Target, an addiction module toxin of the HicA family: MAKARQVRAALERDGWRLVRQTGSHRLYRKGEMTAVFAFHDREDIGRPMMARIARQFGYTLEELRRMV

Starting antibody Fv, numbered sequentially along each chain: VH: QVQLVQSGAEVKKPGSSVKVSCKASGGTSKIGIVSWVRQAPGQGLEWMGWINANVRRANYAQKFQGRVIITADESSNTAYMELNSLKSEDTAVYYCAKDTDYDDDFSSYDDDIGLDIWGQGTMVTVSS VL: DIVLTQTPLSLPVSLGDQASISCRSSQSLVDSKGNTYLHWYLQKPGQSPKLLIYKASNRFSGVPDRFSGSGSGTDFTLKISRVEAEDLGVYFCSQEYEGPYITFGAGTKLELK

A model of the two together, with the target as the first chain:
């Protein structure tokens, strides 16, 4: 399992930038692409949630897991 | 409120291809993430794949890998499903469906609650 | 792949009966936080499927309280306390535990005796 901050850091290393936040919902941008996901700072990210993040940001689950 | 409107029914010959469209409309609609699900006459639901139009990435069920191509055009808020090398067994109603996605200002983003918006379906008949 | 097995495949009822539909998953659909990735849909004759229950037990907006979902792990149940004519159709369970991958059960046809 990975921590939410580790996943966010991996996304940021791959060029995603946080551009807006409303509560736990965060809008990220990479070039013309956008992605929204609700991150909870102390949350452990299991397989189902990792897969959802991958879907939202345009990765396969394996790609995202390798990045973290 | 977002609605999904699909292209009309099609009759195809074996070996040909079909391309079904699915347009998001209403409210502050964006196509976003869309799944394609089919249903043969008298049969159950079969998930074919999805596309995330925001990031231009598609994923397919293994049964359809190599025969299905799912695409989207963000500018027209339309997703497409193309199924190649049609067989009589591909006769089915083809649905597009989406779970909740964000809009331009987050206002309609919800947690994952399954496929809550469905198109009206497109009948594709494959017969010789 | 996660397989969902629905029983029964056909459920004849009289109006006013209680109905119970089972969905069994080949593996757990519950994460370490207790989130359950199982949903229920109803497809009425001639219509698109409609979401009824999400995350095993939550009624979707507009769904009457005679519908209830329960279960955890691999075994899930949809109950209708008093069947009405508008409840007739085919009920599907679905999972998205291993997104982006979605699978459906084979369906349970709720029909009049």
């Amino acid at each position: 399992m990975a921590k939410a901050r580790q996943v966010r850091a991996a996304l940021e290393r791959d060029g995603w930038r946080l551009v807006r936040q409303t509560g736990s919902h965060r809008l990220y941008r990479k070039g013309e692409m956008t992605a929204v996901f609700a991150f909870h700072d102390r949350e452990d990210i299991g397989r189902p949630m990792m897969a959802r993040i991958a879907r939202q940001f345009g990765y396969t689950l394996e790609e995202l897991r390798r990045m973290v | 409120q977002v609605q999904l409107v699909q292209s009309g029914a099609e009759v195809k010959k074996p070996g040909s291809s079909v391309k079904v469209s699915c347009k998001a409309s209403g409210g502050t609609s964006k196509i976003g993430i869309v799944s394609w699900v089919r249903q043969a006459p008298g049969q159950g639901l079969e998930w074919m794949g999805w596309i995330n139009a925001n990031v231009r990435r598609a994923n397919y069920a293994q049964k359809f890998q190599g025969r299905v191509i799912i695409t989207a055009d963000e500018s027209s808020n339309t997703a497409y499903m193309e199924l190649n090398s049609l067989k009589s067994e591909d006769t089915a109603v083809y649905y597009c469906a989406k779970d909740t996605d964000y809009d331009d200002d987050f206002s309609s983003y919800d947690d994952d609650i399954g496929l809550d918006i469905w198109g009206q379906g497109t009948m594709v008949t494959v017969s010789s | 792949d996660i397989v969902l097995t629905q029983t029964p495949l056909s459920l004849p009822v009289s109006l006013g009966d209680q109905a119970s539909i089972s969905c069994r998953s080949s593996q757990s659909l519950v994460d370490s936080k207790g989130n359950t990735y199982l949903h229920w849909y109803l497809q009425k004759p001639g219509q698109s499927p409609k979401l009824l229950i999400y995350k095993a037990s939550n009624r979707f907006s507009g769904v009457p309280d005679r519908f209830s979902g329960s279960g955890s792990g691999t075994d899930f149940t949809l109950k209708i306390s008093r069947v009405e004519a508008e409840d007739l159709g085919v009920y599907f369970c679905s999972q998205e535990y291993e997104g982006p991958y979605i699978t459906f059960g084979a369906g349970t046809k709720l029909e009049l005796k």

All structures and outcomes here were computed, so they are plausible predictions that no experiment has checked.

## Round 1: heavy 99

Mutating heavy aspartate 99 to glutamate left predicted binding about the same. Asp99 had formed a salt bridge with the target's Arg55, which the longer Glu99 only grazed. Light Glu98 gained contact with target Arg47, perhaps offsetting the loss. The starting design remained the incumbent.

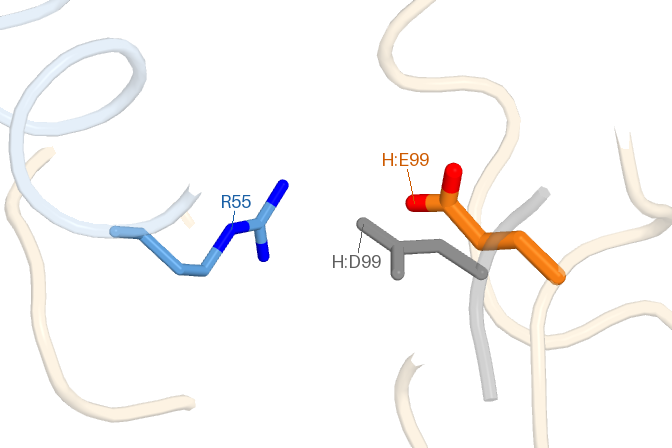
Heavy aspartate 99 to glutamate beside Arg55, with the old side chain gray, the new one orange and target residues blue. Here and below, any dashes link polar atoms that lie close in one sampled model; the discussion ignores those that don't recur across predictions.

## Round 2: heavy 55 and 57

With heavy valine 55 to leucine and arginine 57 to asparagine, predicted binding was far weaker. Val55 had nestled against target Trp16, Met33, Phe57 and Gly58, while Arg57 hydrogen-bonded to the Gly58 backbone and paired with Glu63. The variant could not be placed reliably and was dropped. Crowding or lost charge pairing could have been responsible.

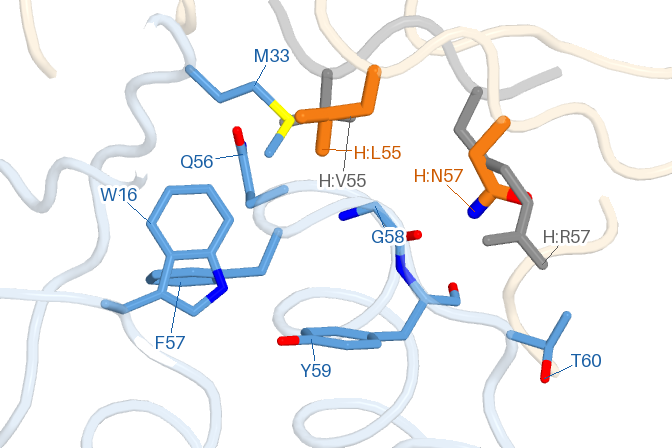
Heavy valine 55 to leucine and arginine 57 to asparagine near target Trp16, Met33, Phe57 and Gly58.

## Round 3: heavy 105

Heavy aspartate 105 to tyrosine was predicted to strengthen binding. Asp105 had made no lasting contact, whereas the tyrosine lay against target His25, Leu27 and Val36. Heavy Phe106 gave up Leu27 and Val36 but gained a backbone hydrogen bond to His25. An aromatic ring probably suited this largely nonpolar strand surface better than a carboxylate. This became the incumbent.

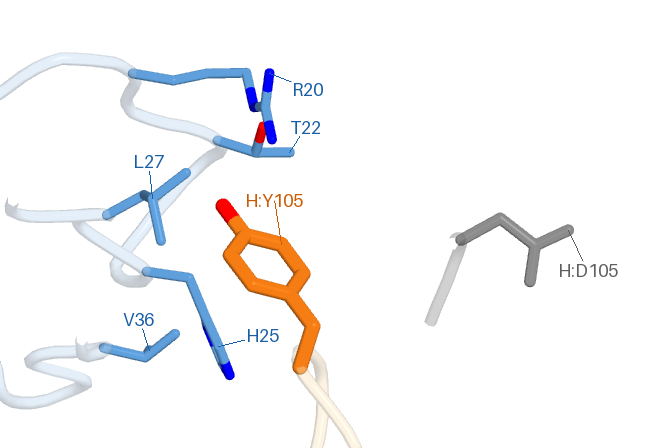
Heavy aspartate 105 to tyrosine near target His25, Leu27 and Val36, with the old binder overlaid on the new pose.

## Round 4: heavy 105 and light 31

Combining heavy tyrosine 105 to valine with light aspartate 31 to leucine made predicted binding much weaker. Tyr105 had covered target His25, Leu27 and Val36, and Asp31 had touched Pro48. No trustworthy pose emerged. Valine may have been too short to replace the ring, but the two effects could not be separated. Both mutations were discarded.

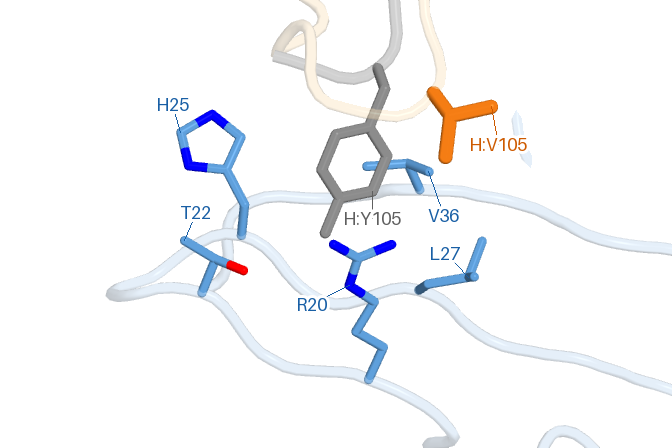
Heavy tyrosine 105 to valine near target His25, Leu27 and Val36.

## Round 5: heavy 52 and 112

Predicted binding weakened sharply with heavy asparagine 52 to leucine and aspartate 112 to glutamine. Asn52 had hydrogen-bonded to the backbone of target Arg55, and Asp112 had formed salt bridges with Arg52 and Arg55. Leucine's side chain cannot hydrogen-bond and glutamine is uncharged, so either could explain why no dependable pose was found. The incumbent stood.

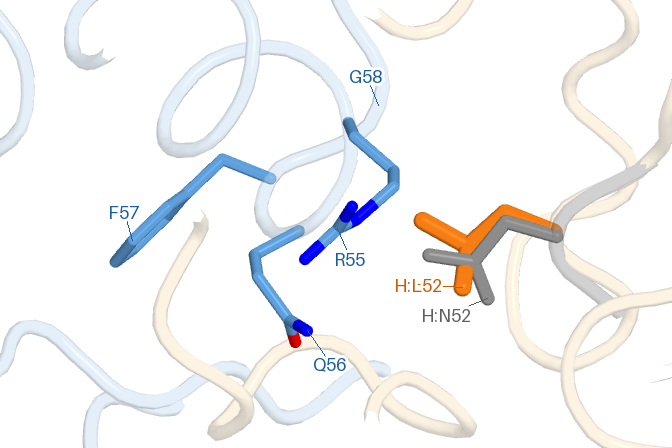
Heavy asparagine 52 to leucine near target Arg55 and Gln56, with the variant overlaid on the earlier pose.

## Round 6: heavy 59 and light 33

Heavy asparagine 59 to tyrosine, together with light lysine 33 to tryptophan, gave weaker predicted binding. The tyrosine made fuller contact with target Tyr59 and Thr60 than the asparagine had. The tryptophan reached target His40, Glu43 and Asp44 but gave up the lysine's salt bridge to Glu43. The added contact may not have repaid that loss, and neither mutation was kept.

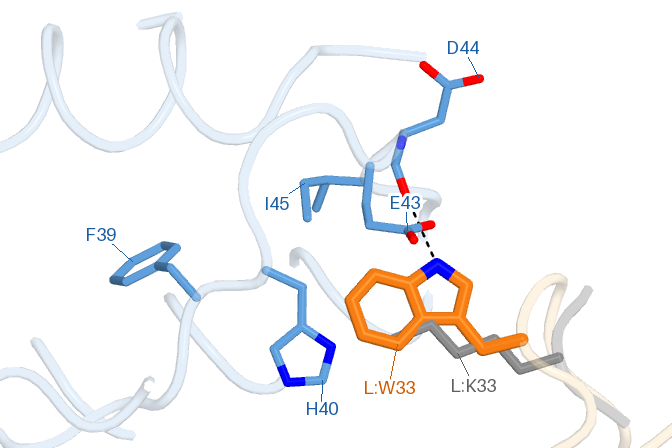
Light lysine 33 to tryptophan near target His40, Glu43 and Asp44.

## Round 7: heavy 56

Changing heavy arginine 56 to isoleucine weakened predicted binding. Arg56 had only brushed target Glu32, and isoleucine made no persistent contact. Longer-range attraction to the glutamate may have mattered. Farther away, heavy Tyr105 and Phe106 also lost contacts with target Leu27 and His25, respectively. Arginine stayed.

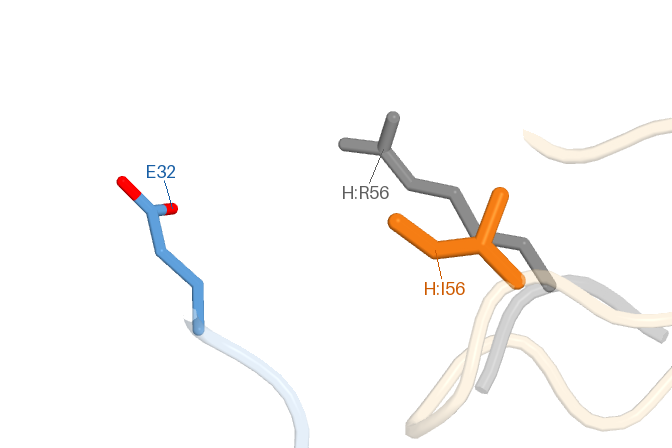
Heavy arginine 56 to isoleucine beside target Glu32.

## Round 8: heavy 104 and light 98

Predicted binding was stronger after heavy aspartate 104 to tyrosine and light glutamate 98 to aspartate. Asp104 had lacked a stable partner, and Tyr104 just skimmed target His25 and Val36. Asp98 kept the salt bridge to target Arg47 and also rested against it.

The pose shifted, giving heavy Asn54 a backbone-to-backbone hydrogen bond with target Thr34 and moving heavy Tyr105 from Leu27 and Val36 to Ser24. The gain may have come from this resettling, and neither mutation could be credited alone. Both entered the incumbent.

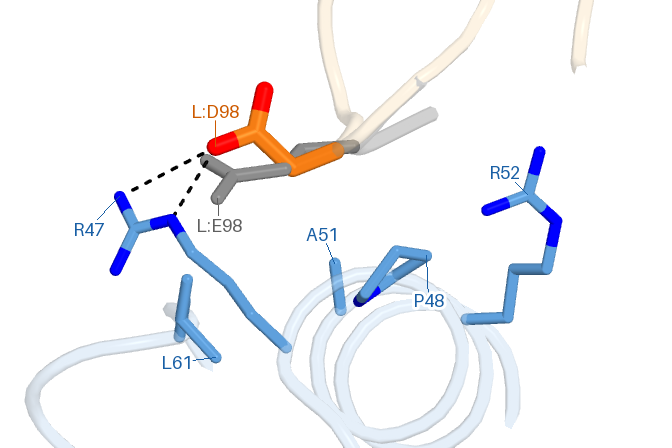
Light glutamate 98 to aspartate near target Arg47, Pro48 and Ala51.

## Round 9: light 96

Light glutamate 96 to aspartate was predicted to weaken binding. Both residues hydrogen-bonded to target Arg52 through their backbone, but the salt bridge switched from Arg55 to Arg52. With the charge unchanged, the likely problem was that aspartate was too short to reach Arg55. Glutamate was retained.

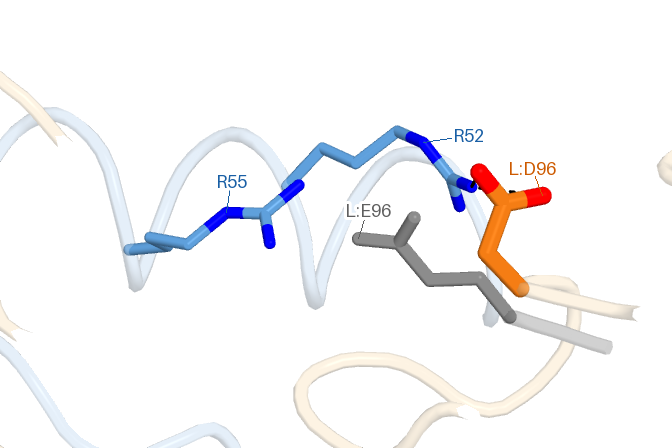
Light glutamate 96 to aspartate beside target Arg52 and Arg55.

## Round 10: heavy 108

Heavy serine 108 to lysine left predicted binding far weaker. Ser108 had touched target Phe37 and Glu43 and hydrogen-bonded with the backbones of Ala38 and His40. Lysine held none of these contacts, and the pose shifted. A flexible positive side chain may have been unwelcome against this arginine-rich target, even with Glu43 nearby. The incumbent was unchanged.

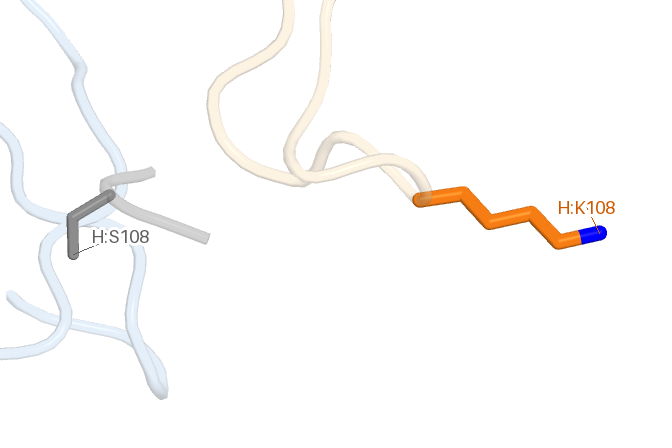
Heavy serine 108 to lysine, with the old binder overlaid on the new pose and no target residue near enough to draw.

## Round 11: heavy 33 and light 99

Pairing heavy isoleucine 33 to glutamine with light glycine 99 to alanine strengthened predicted binding. Ile33 had simply leaned on target Arg55, whereas glutamine hydrogen-bonded to Arg55 and Gln56. Gly99 had hardly met target Ala51, while alanine contacted Arg52, and neighbouring light Pro100 reached Arg55. Better polar matching, a snugger fit against this helix, or both could explain the result. The pair was carried forward.

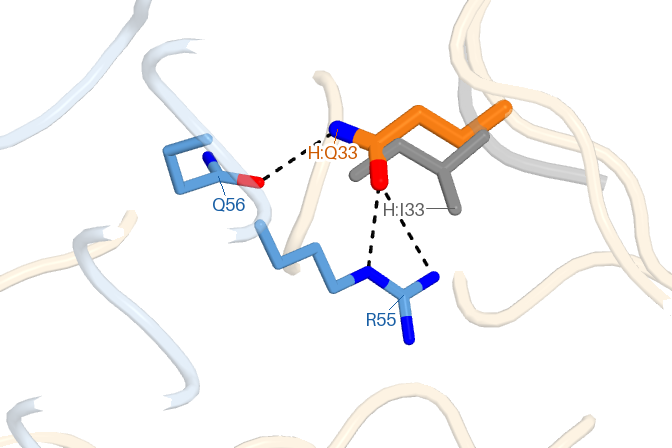
Heavy isoleucine 33 to glutamine beside target Arg55 and Gln56.

## Round 12: heavy 102 and light 97

Heavy tyrosine 102 to arginine plus light tyrosine 97 to glycine produced weaker predicted binding. Tyr102 had lain along target Arg52, Arg55 and Gln56, hydrogen-bonding to Arg52. Its replacement put a positive charge close to both arginines. Gly97 lost most of the tyrosine's contact with target Pro48 and the backbone bond to Arg52. Repulsion and lost packing were both plausible causes, and the tyrosines stayed.

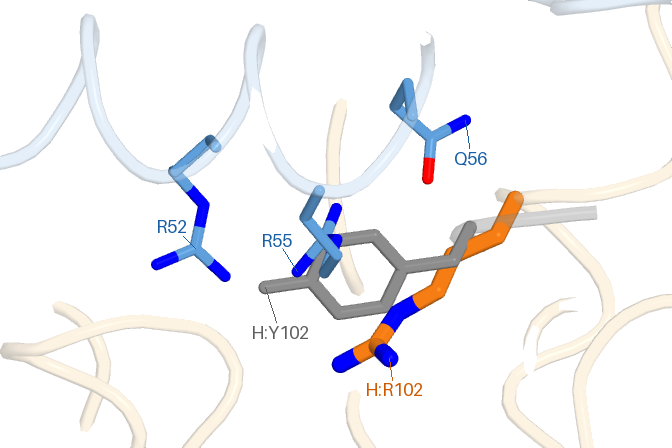
Heavy tyrosine 102 to arginine near target Arg52, Arg55 and Gln56.

## Round 13: heavy 106 and 109

Predicted binding was essentially unchanged by heavy phenylalanine 106 to leucine and tyrosine 109 to aspartate. Leucine kept the contact with target Phe37 and the backbone bond with Ala38, trading Arg52 for Gln56. Asp109 stayed against target His40 and Glu43, where a new hydrogen bond to the histidine perhaps balanced repulsion from the glutamate. The incumbent held.

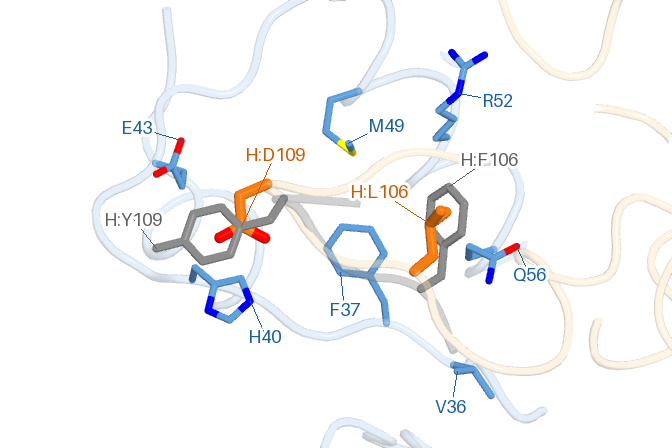
Heavy phenylalanine 106 to leucine and tyrosine 109 to aspartate near target Phe37, His40, Glu43, Arg52 and Gln56.

## Round 14: light 33

With light lysine 33 to arginine, predicted binding was weaker. The salt bridge to target Glu43 survived, but arginine bonded to the Ala38 backbone instead of Asp44 and touched His40 and Met49. The pose shifted, costing hydrogen bonds from heavy Gln33, Asn54 and Tyr102, though others formed. Charge alone was apparently insufficient, and lysine was kept.

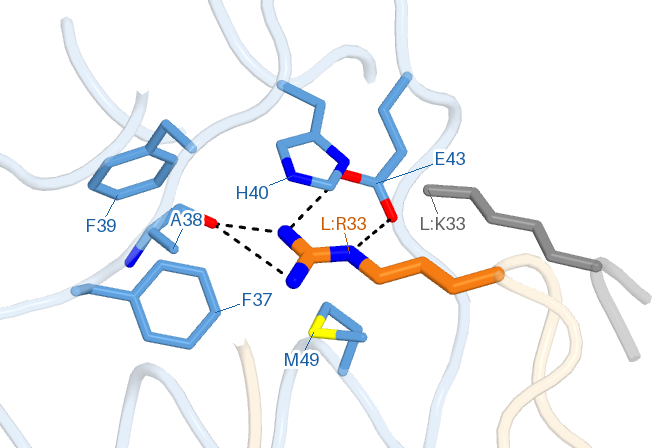
Light lysine 33 to arginine near target Ala38, His40, Glu43 and Met49, with the old binder overlaid on the new pose.

## Round 15: heavy 108

Heavy serine 108 to tyrosine made no clear difference to predicted binding. The serine's hydrogen bonds with target Ala38 and His40 gave way to contact with Glu43 and Ile45 and a bond to the Asp44 backbone. Since a large neutral residue was tolerated, bulk alone probably did not explain the lysine result in round 10. Serine remained.

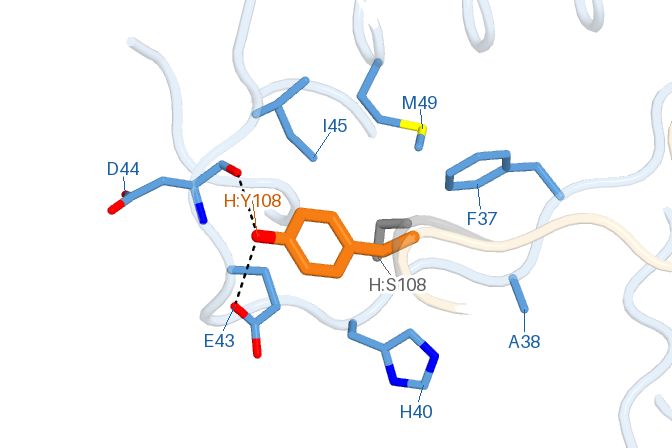
Heavy serine 108 to tyrosine near target Ala38, His40, Glu43, Asp44 and Ile45.

## The final design and the target's preferences

The best design came from round 11, with far stronger predicted binding than the start and a confidently modelled interface. It carried heavy Gln33, Tyr104 and Tyr105, and light Asp98 and Ala99.

Final sequence: VH: QVQLVQSGAEVKKPGSSVKVSCKASGGTSKIGQVSWVRQAPGQGLEWMGWINANVRRANYAQKFQGRVIITADESSNTAYMELNSLKSEDTAVYYCAKDTDYDYYFSSYDDDIGLDIWGQGTMVTVSS VL: DIVLTQTPLSLPVSLGDQASISCRSSQSLVDSKGNTYLHWYLQKPGQSPKLLIYKASNRFSGVPDRFSGSGSGTDFTLKISRVEAEDLGVYFCSQEYDAPYITFGAGTKLELK

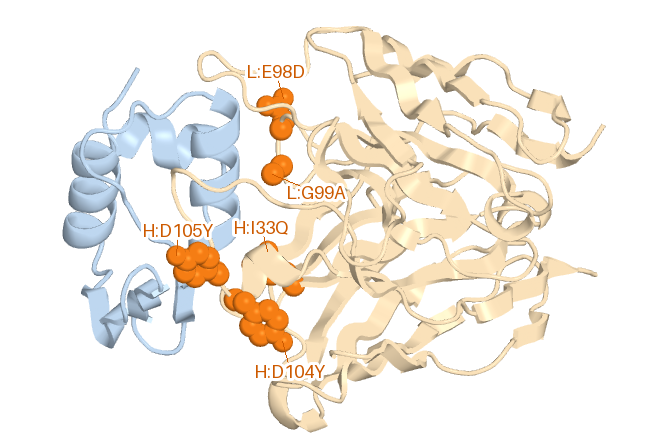
The final complex, with the target pale blue, the binder pale orange and the mutated side chains as orange spheres.

The predictions favored acidic and polar partners for the target helix bearing Arg47, Arg52, Arg55 and Gln56. Light Asp98 paired with Arg47, heavy Asp112 with Arg52, and light Glu96, whose length mattered, with Arg55. Heavy Gln33, Asn52 and Tyr102 added hydrogen bonds, while light Tyr97 covered Pro48, although these residues were only varied in pairs.

Around the helix, the favored design placed heavy Val55 in the hydrophobic patch at target Trp16, Met33 and Phe57, and tyrosine rather than aspartate at heavy 105. Positive charge suited the target's acidic spots, with heavy Arg56 at Glu32 and light Lys33 at Glu43. Heavy 106 and 109 tolerated a joint change, and heavy 108 accepted serine or tyrosine.

The predictions argued against lysine at heavy 108, arginine at light 33, isoleucine at heavy 56 and aspartate at light 96. With less certainty, they also discouraged removing the polar partners of target Arg52 and Arg55 or placing positive charge beside them.